Binding to 2-dehydro-3-deoxy-D-gluconate 5-dehydrogenase

We start with a 64-residue minibinder set against a stretch of 2-dehydro-3-deoxy-D-gluconate 5-dehydrogenase. The complexes are computer models, so every structure and binding outcome is predicted, not measured.

Target: MTSIFGHDLVMPYSASKGGVVQLTKSLATAWAKDNIRVNSILPGWIETDLTEPLRTEESFRERYELISARIPHGRWGTPDDMAGTAVFLAASASDYVTGVSIPVDGGYVAF

Starting binder: LERLRRVKRRPRRDLPPRIARHIVRQVENLDRPQVRILDGGRLVIVVRRDKSGNINITFILFPQ

Structure prediction before any mutation:
Amino acid sequence: MTSIFGHDLVMPYSASKGGVVQLTKSLATAWAKDNIRVNSILPGWIETDLTEPLRTEESFRERYELISARIPHGRWGTPDDMAGTAVFLAASASDYVTGVSIPVDGGYVAF
Amino acid sequence: LERLRRVKRRPRRDLPPRIARHIVRQVENLDRPQVRILDGGRLVIVVRRDKSGNINITFILFPQ
Repeated sequence: MTSIFGHDLVMPYSASKGGVVQLTKSLATAWAKDNIRVNSILPGWIETDLTEPLRTEESFRERYELISARIPHGRWGTPDDMAGTAVFLAASASDYVTGVSIPVDGGYVAF
Repeated sequence: LERLRRVKRRPRRDLPPRIARHIVRQVENLDRPQVRILDGGRLVIVVRRDKSGNINITFILFPQ
């Protein structure tokens, strides 16, 4: 159980894409009258320490190339690619945006 | 020796702090956000209260 600004938030024990999408919608609608916006970002394949072995070890070369070929943008994302959308969702520029889940994945799931 | 140097290259439970710190750094001009990291680093929650008291919550769910 996580408390956020006096509101209790019970997160799933293990998050899933479908669970986060549904939670985003449910919280956004329930809390809109309290001036609380709720949105989510669904990153694609991102260059992080977690994915570093997949991107560098010879045993993963074919899998890395297969994944990379399926990204329409033509490259893996970076933490900076996530930050812009996070800033937008946290800023007044998005004051009328609530309840949406935004893929930031270079086109991966649209492909 | 080579194996010992590479053990810390693969992130475990502490992978998200670098990404979360990067995101926080980018939103600092919007008042300091609160960041929570759950599910072994797969779920990042960013909470921010603006100057008018409005709250925005962003879930960031990394793939497995």

The binder's third strand pairs with the target's backbone at Asn35, Arg37, Asn39 and Ile41, laying its Ile57, Phe59 and Leu61 on largely hydrophobic surface. Its second helix rests on target Pro79, Asp80, Ala83 and Val87, and its second strand reaches target Ile4, Phe5 and Met11. Each step mutates the current lead, the best binder so far.

In step 1, the model estimates that p.Val27Leu/p.Leu38Gly greatly diminishes binding. Binder Val27 normally rests on target Val87, and Leu38 on target Met11, but the variant has no reliable pose. Leucine may crowd the helix contact, or glycine may loosen the first strand.

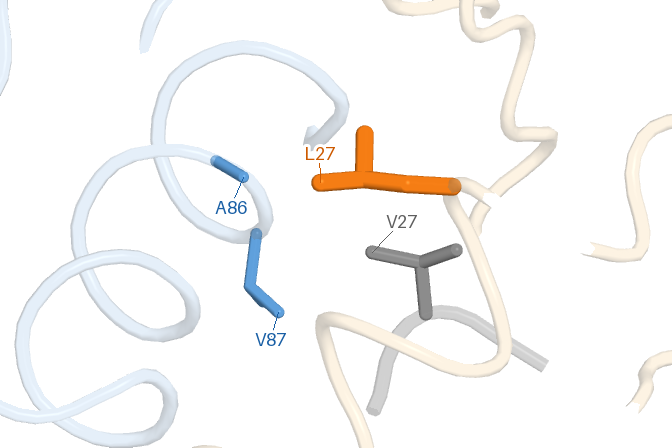
p.Val27Leu overlaid on the earlier pose near target Ala86 and Val87, with the old side chain gray, the new one orange and target residues blue. Throughout, dashed lines are the polar contacts of just the one model drawn; the discussion ignores those that don't recur across predictions.

In step 2, prediction places p.Ile45Val about level with the current lead. The shorter side chain no longer reaches target Met11, and binder His22 loses its hydrogen bond to target Asp80. Neither contact appears essential, and the starting design stays.

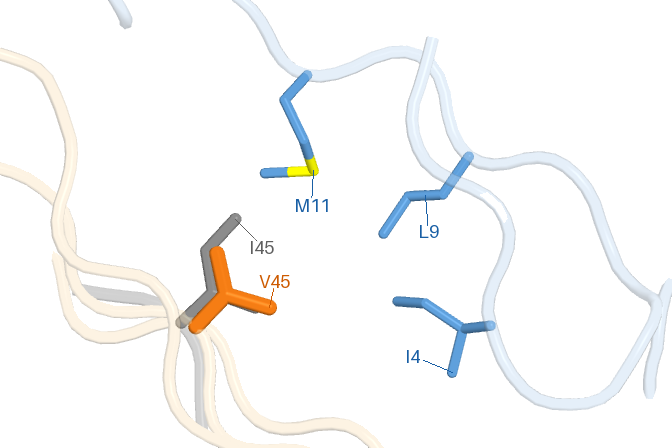
p.Ile45Val with target Ile4, Leu9 and Met11.

Step 3 brings p.Arg10Lys/p.Val47Lys, with little predicted difference in binding. Position 10 makes no steady contact either way. Binder Val47 packs against target Ile4 and Phe5, whereas lysine keeps Phe5 and hydrogen-bonds to its backbone and to target His7. Other nearby contacts come and go, perhaps offsetting one another. Neither mutation is kept.

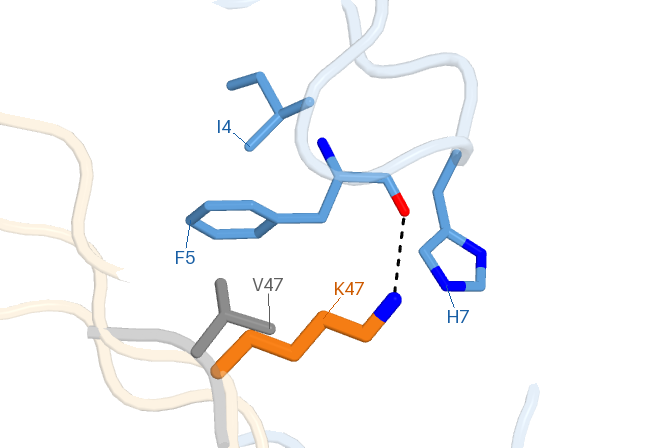
p.Val47Lys with target Ile4, Phe5 and His7.

For step 4's p.Leu30Lys/p.Phe62Leu, predicted association is disfavored relative to the current lead. Binder Leu30 covers target Ala90 and Ala91, and Phe62 lies on target Pro43; the variant cannot be placed with confidence. A charge against two alanines, or the loss of a ring that suits proline, could be responsible.

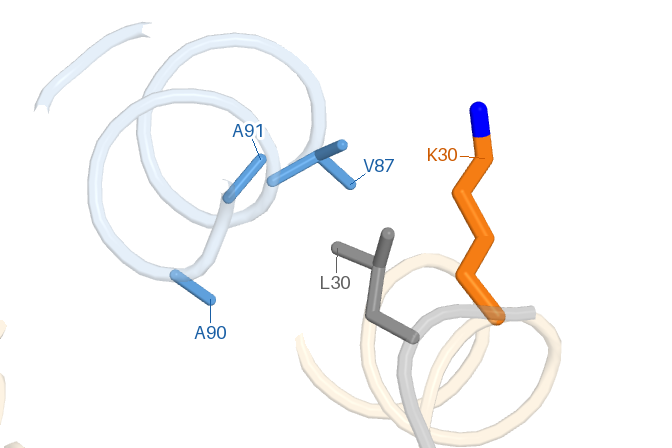
p.Leu30Lys overlaid on the earlier pose near target Val87, Ala90 and Ala91.

Step 5 sets p.Pro11Val/p.Arg18Leu against the current lead, and the predicted advantage goes to the variant. Neither old residue has a steady target contact, nor does Leu18, but Val11 now packs on target Trp31. The pose shifts: the second helix leaves target Asp80 and Ala83, while the first helix engages. Its Arg6 forms a salt bridge with target Asp34, Val7 meets target Ile36, and Arg10 lies on target Trp31. Removing proline plausibly steadies this helix, although the two mutations cannot be credited separately. Both are carried forward.

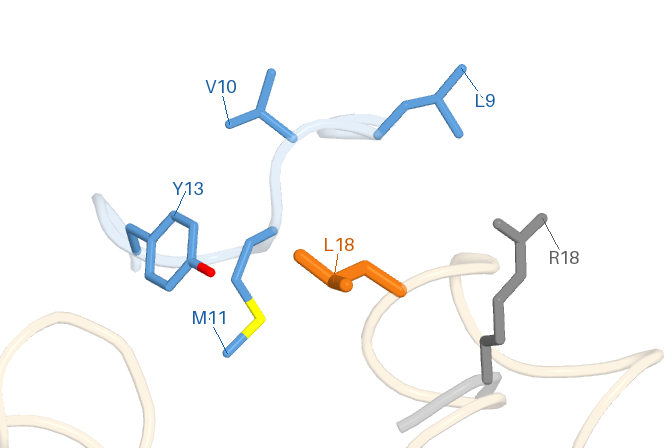
p.Arg18Leu with target Leu9, Val10, Met11 and Tyr13, the old binder overlaid on the new pose.

In step 6, the model estimates that p.Leu43Glu sharply weakens binding. In this lead, neither residue holds a target contact, so direct interactions do not explain the loss. A charge may disturb the binder's own strand packing. The pose shifts, binder Phe59 leaves target Leu23, and binder Asn56 trades hydrogen bonds to target Arg37 and Ala90 for one to target Leu89.

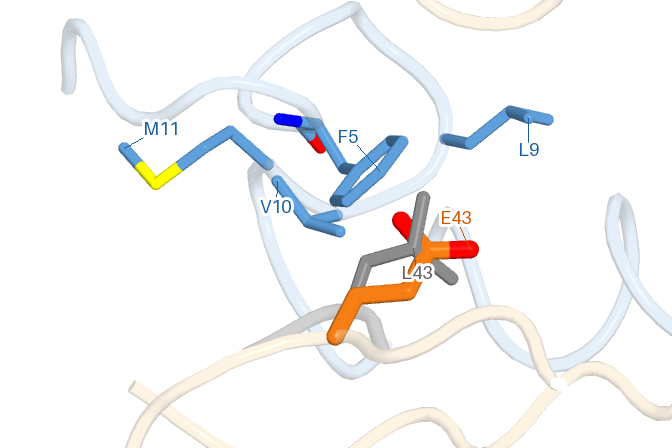
p.Leu43Glu with target Phe5, Leu9, Val10 and Met11.

In step 7, prediction puts p.Leu18Arg/p.Ile55Gln far below the current lead. Position 18 still makes no steady contact. Binder Ile55 packs on target Ile36 and pairs with the backbone of target Asn35 and Arg37; in a different pose, glutamine retains only a bond to Asn35. Branched isoleucine probably suits this strand better, but restoring Arg18 may also contribute.

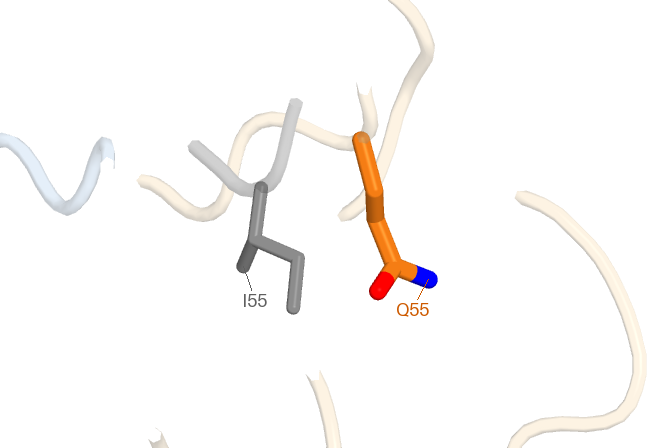
p.Ile55Gln, with the old binder overlaid on the new pose and no target residue close enough to draw.

Step 8 brings p.Arg3His and a predicted gain in binding. Arginine has no steady partner here, whereas histidine hydrogen-bonds to the backbone of target Asp34. This compact polar ring may help fasten the start of the first helix. Binder Asp50 also gains a salt bridge with target Arg37 and contact with target Ala91. His3 joins the current lead.

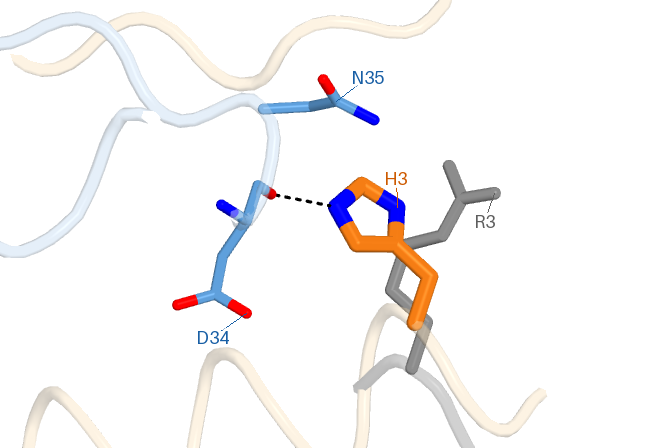
p.Arg3His with target Asp34 and Asn35.

For step 9's p.Leu15Lys/p.Arg42Phe, modeled association is strongly disfavored. Binder Leu15 now sits on target Leu27 and Trp31, but lysine merely grazes target Thr48. Phe42 loses arginine's glancing contact with target Ser14. The pose shifts, and the first helix lets go of target Asp34 and Ile36. A charge is probably ill suited to Leu15's hydrophobic site, though the pair shares the result.

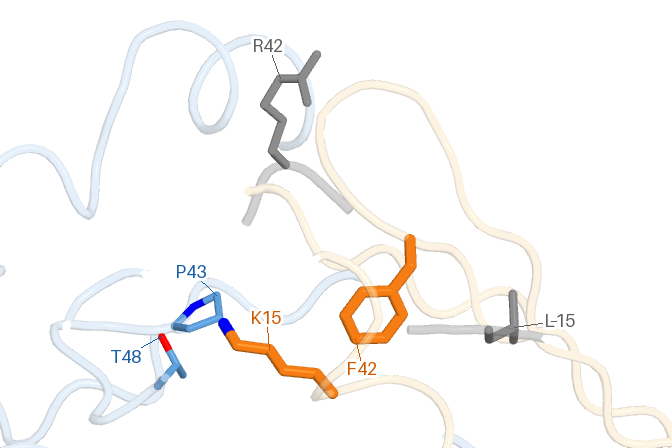
p.Leu15Lys/p.Arg42Phe with target Pro43 and Thr48, the old binder overlaid on the new pose.

Step 10 compares p.Ile55Thr/p.Phe59Asp with the current lead, which holds a large predicted advantage. No trustworthy pose emerges. Both original residues pair with the target's backbone, and binder Phe59 also covers target Leu27 and Val38. Burying aspartate there would strip water from a charge without offering a partner, a likely cost, although threonine's part is unknown.

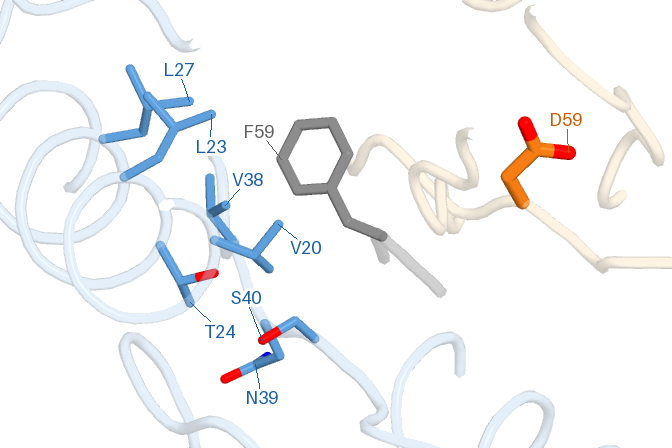
p.Phe59Asp overlaid on the earlier pose near target Val20, Leu23, Leu27 and Val38.

In step 11, the model estimates that p.His3Phe/p.Leu15Ile greatly reduces binding. Phenylalanine's ring cannot make histidine's hydrogen bond to target Asp34, and it finds no other steady contact. Ile15 keeps target Trp31 but loses target Leu27, and the binder sits differently. Lost polarity, altered branching or both may be the cause.

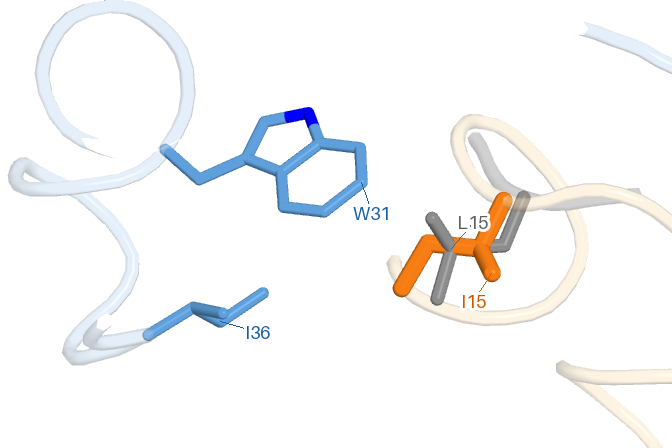
p.Leu15Ile with target Trp31 and Ile36, the old binder overlaid on the new pose.

In step 12, prediction ranks p.Arg48Ile/p.Asn56Tyr well beneath the current lead, a large loss. Position 48 touches target Ala90 either way. Tyr56 still packs on target Arg37 and Ala90 but lacks asparagine's hydrogen bonds to both. As the pose shifts, binder Asp50 loses target Arg37, Ala91 and Ser92. This suggests that a small amide fits here better than a bulky ring, though neither mutation is tested alone.

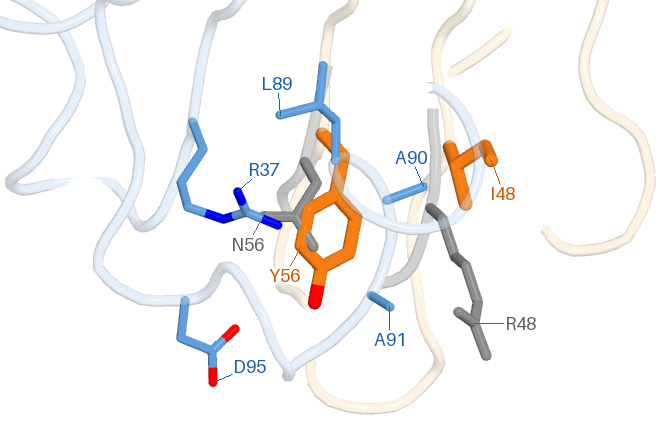
p.Arg48Ile/p.Asn56Tyr with target Arg37, Leu89, Ala90, Ala91 and Asp95.

Step 13 brings p.Arg42Asn/p.Asn54Arg and a predicted loss of binding. Asn42 gives up the light touch on target Ser14, while Arg54 replaces a hydrogen bond to target Asp95 with a salt bridge. However, the pose shifts, binder Asp50 loses its bridge to target Arg37, and binder Asn56 changes hydrogen-bond partners. The new charge pair may not repay the disturbance around it.

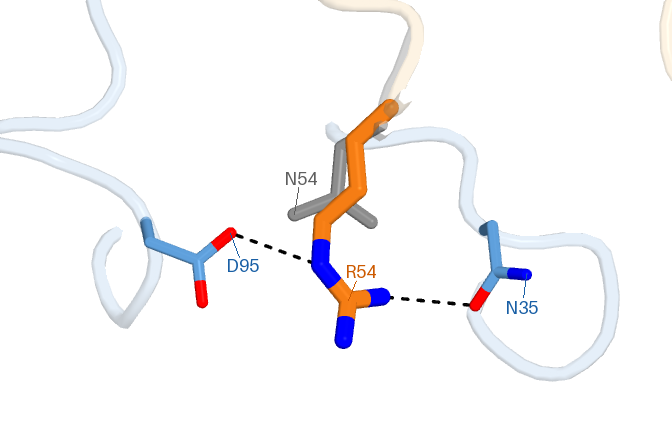
p.Asn54Arg with target Asn35 and Asp95.

For step 14's p.Leu15Phe, computed association is less favorable than for the current lead. Phenylalanine keeps target Trp31 but loses target Leu27. The shifted binder gains a salt bridge from its Arg48 to target Asp95, yet its first helix releases target Asp34 and Ile36. This single mutation suggests that shape matters at position 15 as well as hydrophobicity: like lysine and isoleucine, phenylalanine fails to span both of leucine's partners.

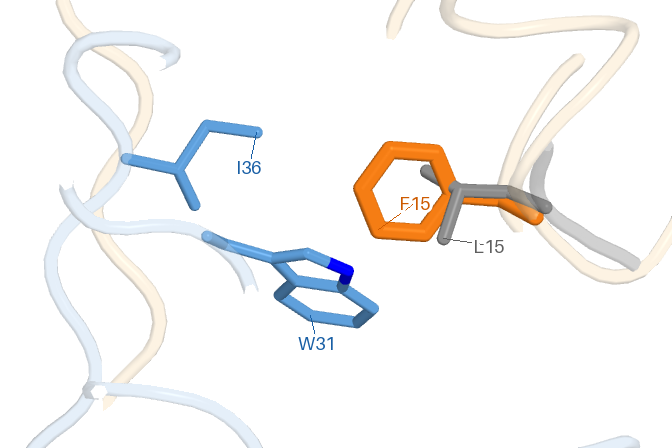
p.Leu15Phe with target Trp31 and Ile36, the old binder overlaid on the new pose.

Step 15 sets p.Gln26Met/p.Lys51Ser against the current lead, and the variant has the predicted edge. Position 26 has no steady target contact before or after. Lys51 only brushes target Ser92, whereas serine hydrogen-bonds to it. A short hydroxyl side chain seems to suit this loop, though an indirect effect of methionine remains possible. Both mutations are carried forward.

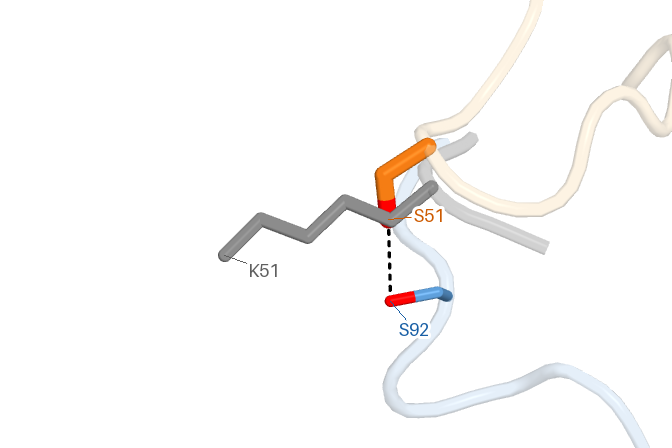
p.Lys51Ser with target Ser92.

In step 16, the model estimates that p.Arg6Glu/p.Phe62Trp weakens binding severely. Glu6 puts a negative charge beside target Asp34, where arginine makes a salt bridge. Trp62 keeps phenylalanine's contacts with target Pro43 and Ile46 and adds target Met82. Repulsion is the likelier explanation, but the larger ring may carry its own cost.

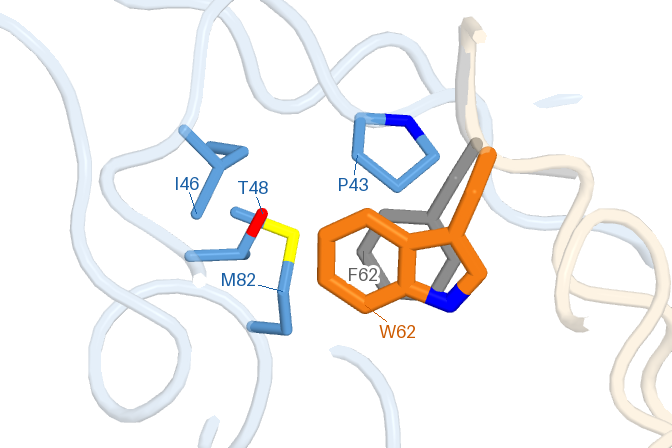
p.Phe62Trp with target Pro43, Ile46, Thr48 and Met82.

In step 17, prediction places p.Arg48Glu/p.Leu61Ala roughly level with the current lead. Position 48 still touches target Ala90. Ala61 loses leucine's contacts with target Tyr13, Ser16 and Lys17 but keeps target Val20 and the backbone pairing with target Ile41. That pairing may matter more than side-chain bulk, unless the mutations compensate for each other. Neither is kept.

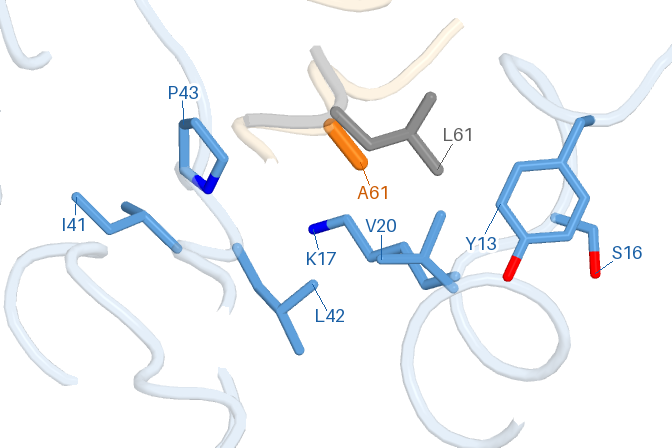
p.Leu61Ala with target Tyr13, Ser16, Lys17, Val20 and Ile41.

The best design is therefore the lead from step 15, carrying p.Arg3His/p.Pro11Val/p.Arg18Leu/p.Gln26Met/p.Lys51Ser. It is predicted to bind far better than the start, and its interface is modeled with confidence.

Final binder: LEHLRRVKRRVRRDLPPLIARHIVRMVENLDRPQVRILDGGRLVIVVRRDSSGNINITFILFPQ

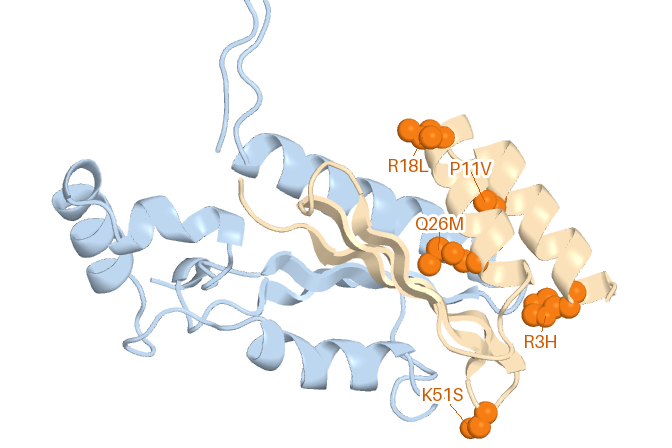
The whole final complex, with the target pale blue, the binder pale orange and side chains that differ from the start as orange spheres.

The predictions favor a binder whose strand pairs with the target's backbone from Asn35 to Ile41, with isoleucine at binder positions 55 and 57 and phenylalanine at 59. Beside it, they favor a helix and loop covering target Trp31, Ile36 and Leu27 with binder Val7, Val11 and, specifically, Leu15. Target Asp34 is well served by a backbone hydrogen bond from binder His3 and a positive charge at position 6. Small polar residues, binder Ser51, Asn54 and Asn56, suit target Ser92, Asp95 and Arg37 respectively, while binder Phe62 covers target Pro43 and Ile46. Binder positions 48 and 61 look more tolerant.

The models argue against charges at binder positions 15, 43 and 59, an acid facing target Asp34, and bulky replacements at positions 54 and 56. Much of this evidence comes from paired mutations, so it is firmest for His3, Leu15 and Leu43, each tested alone.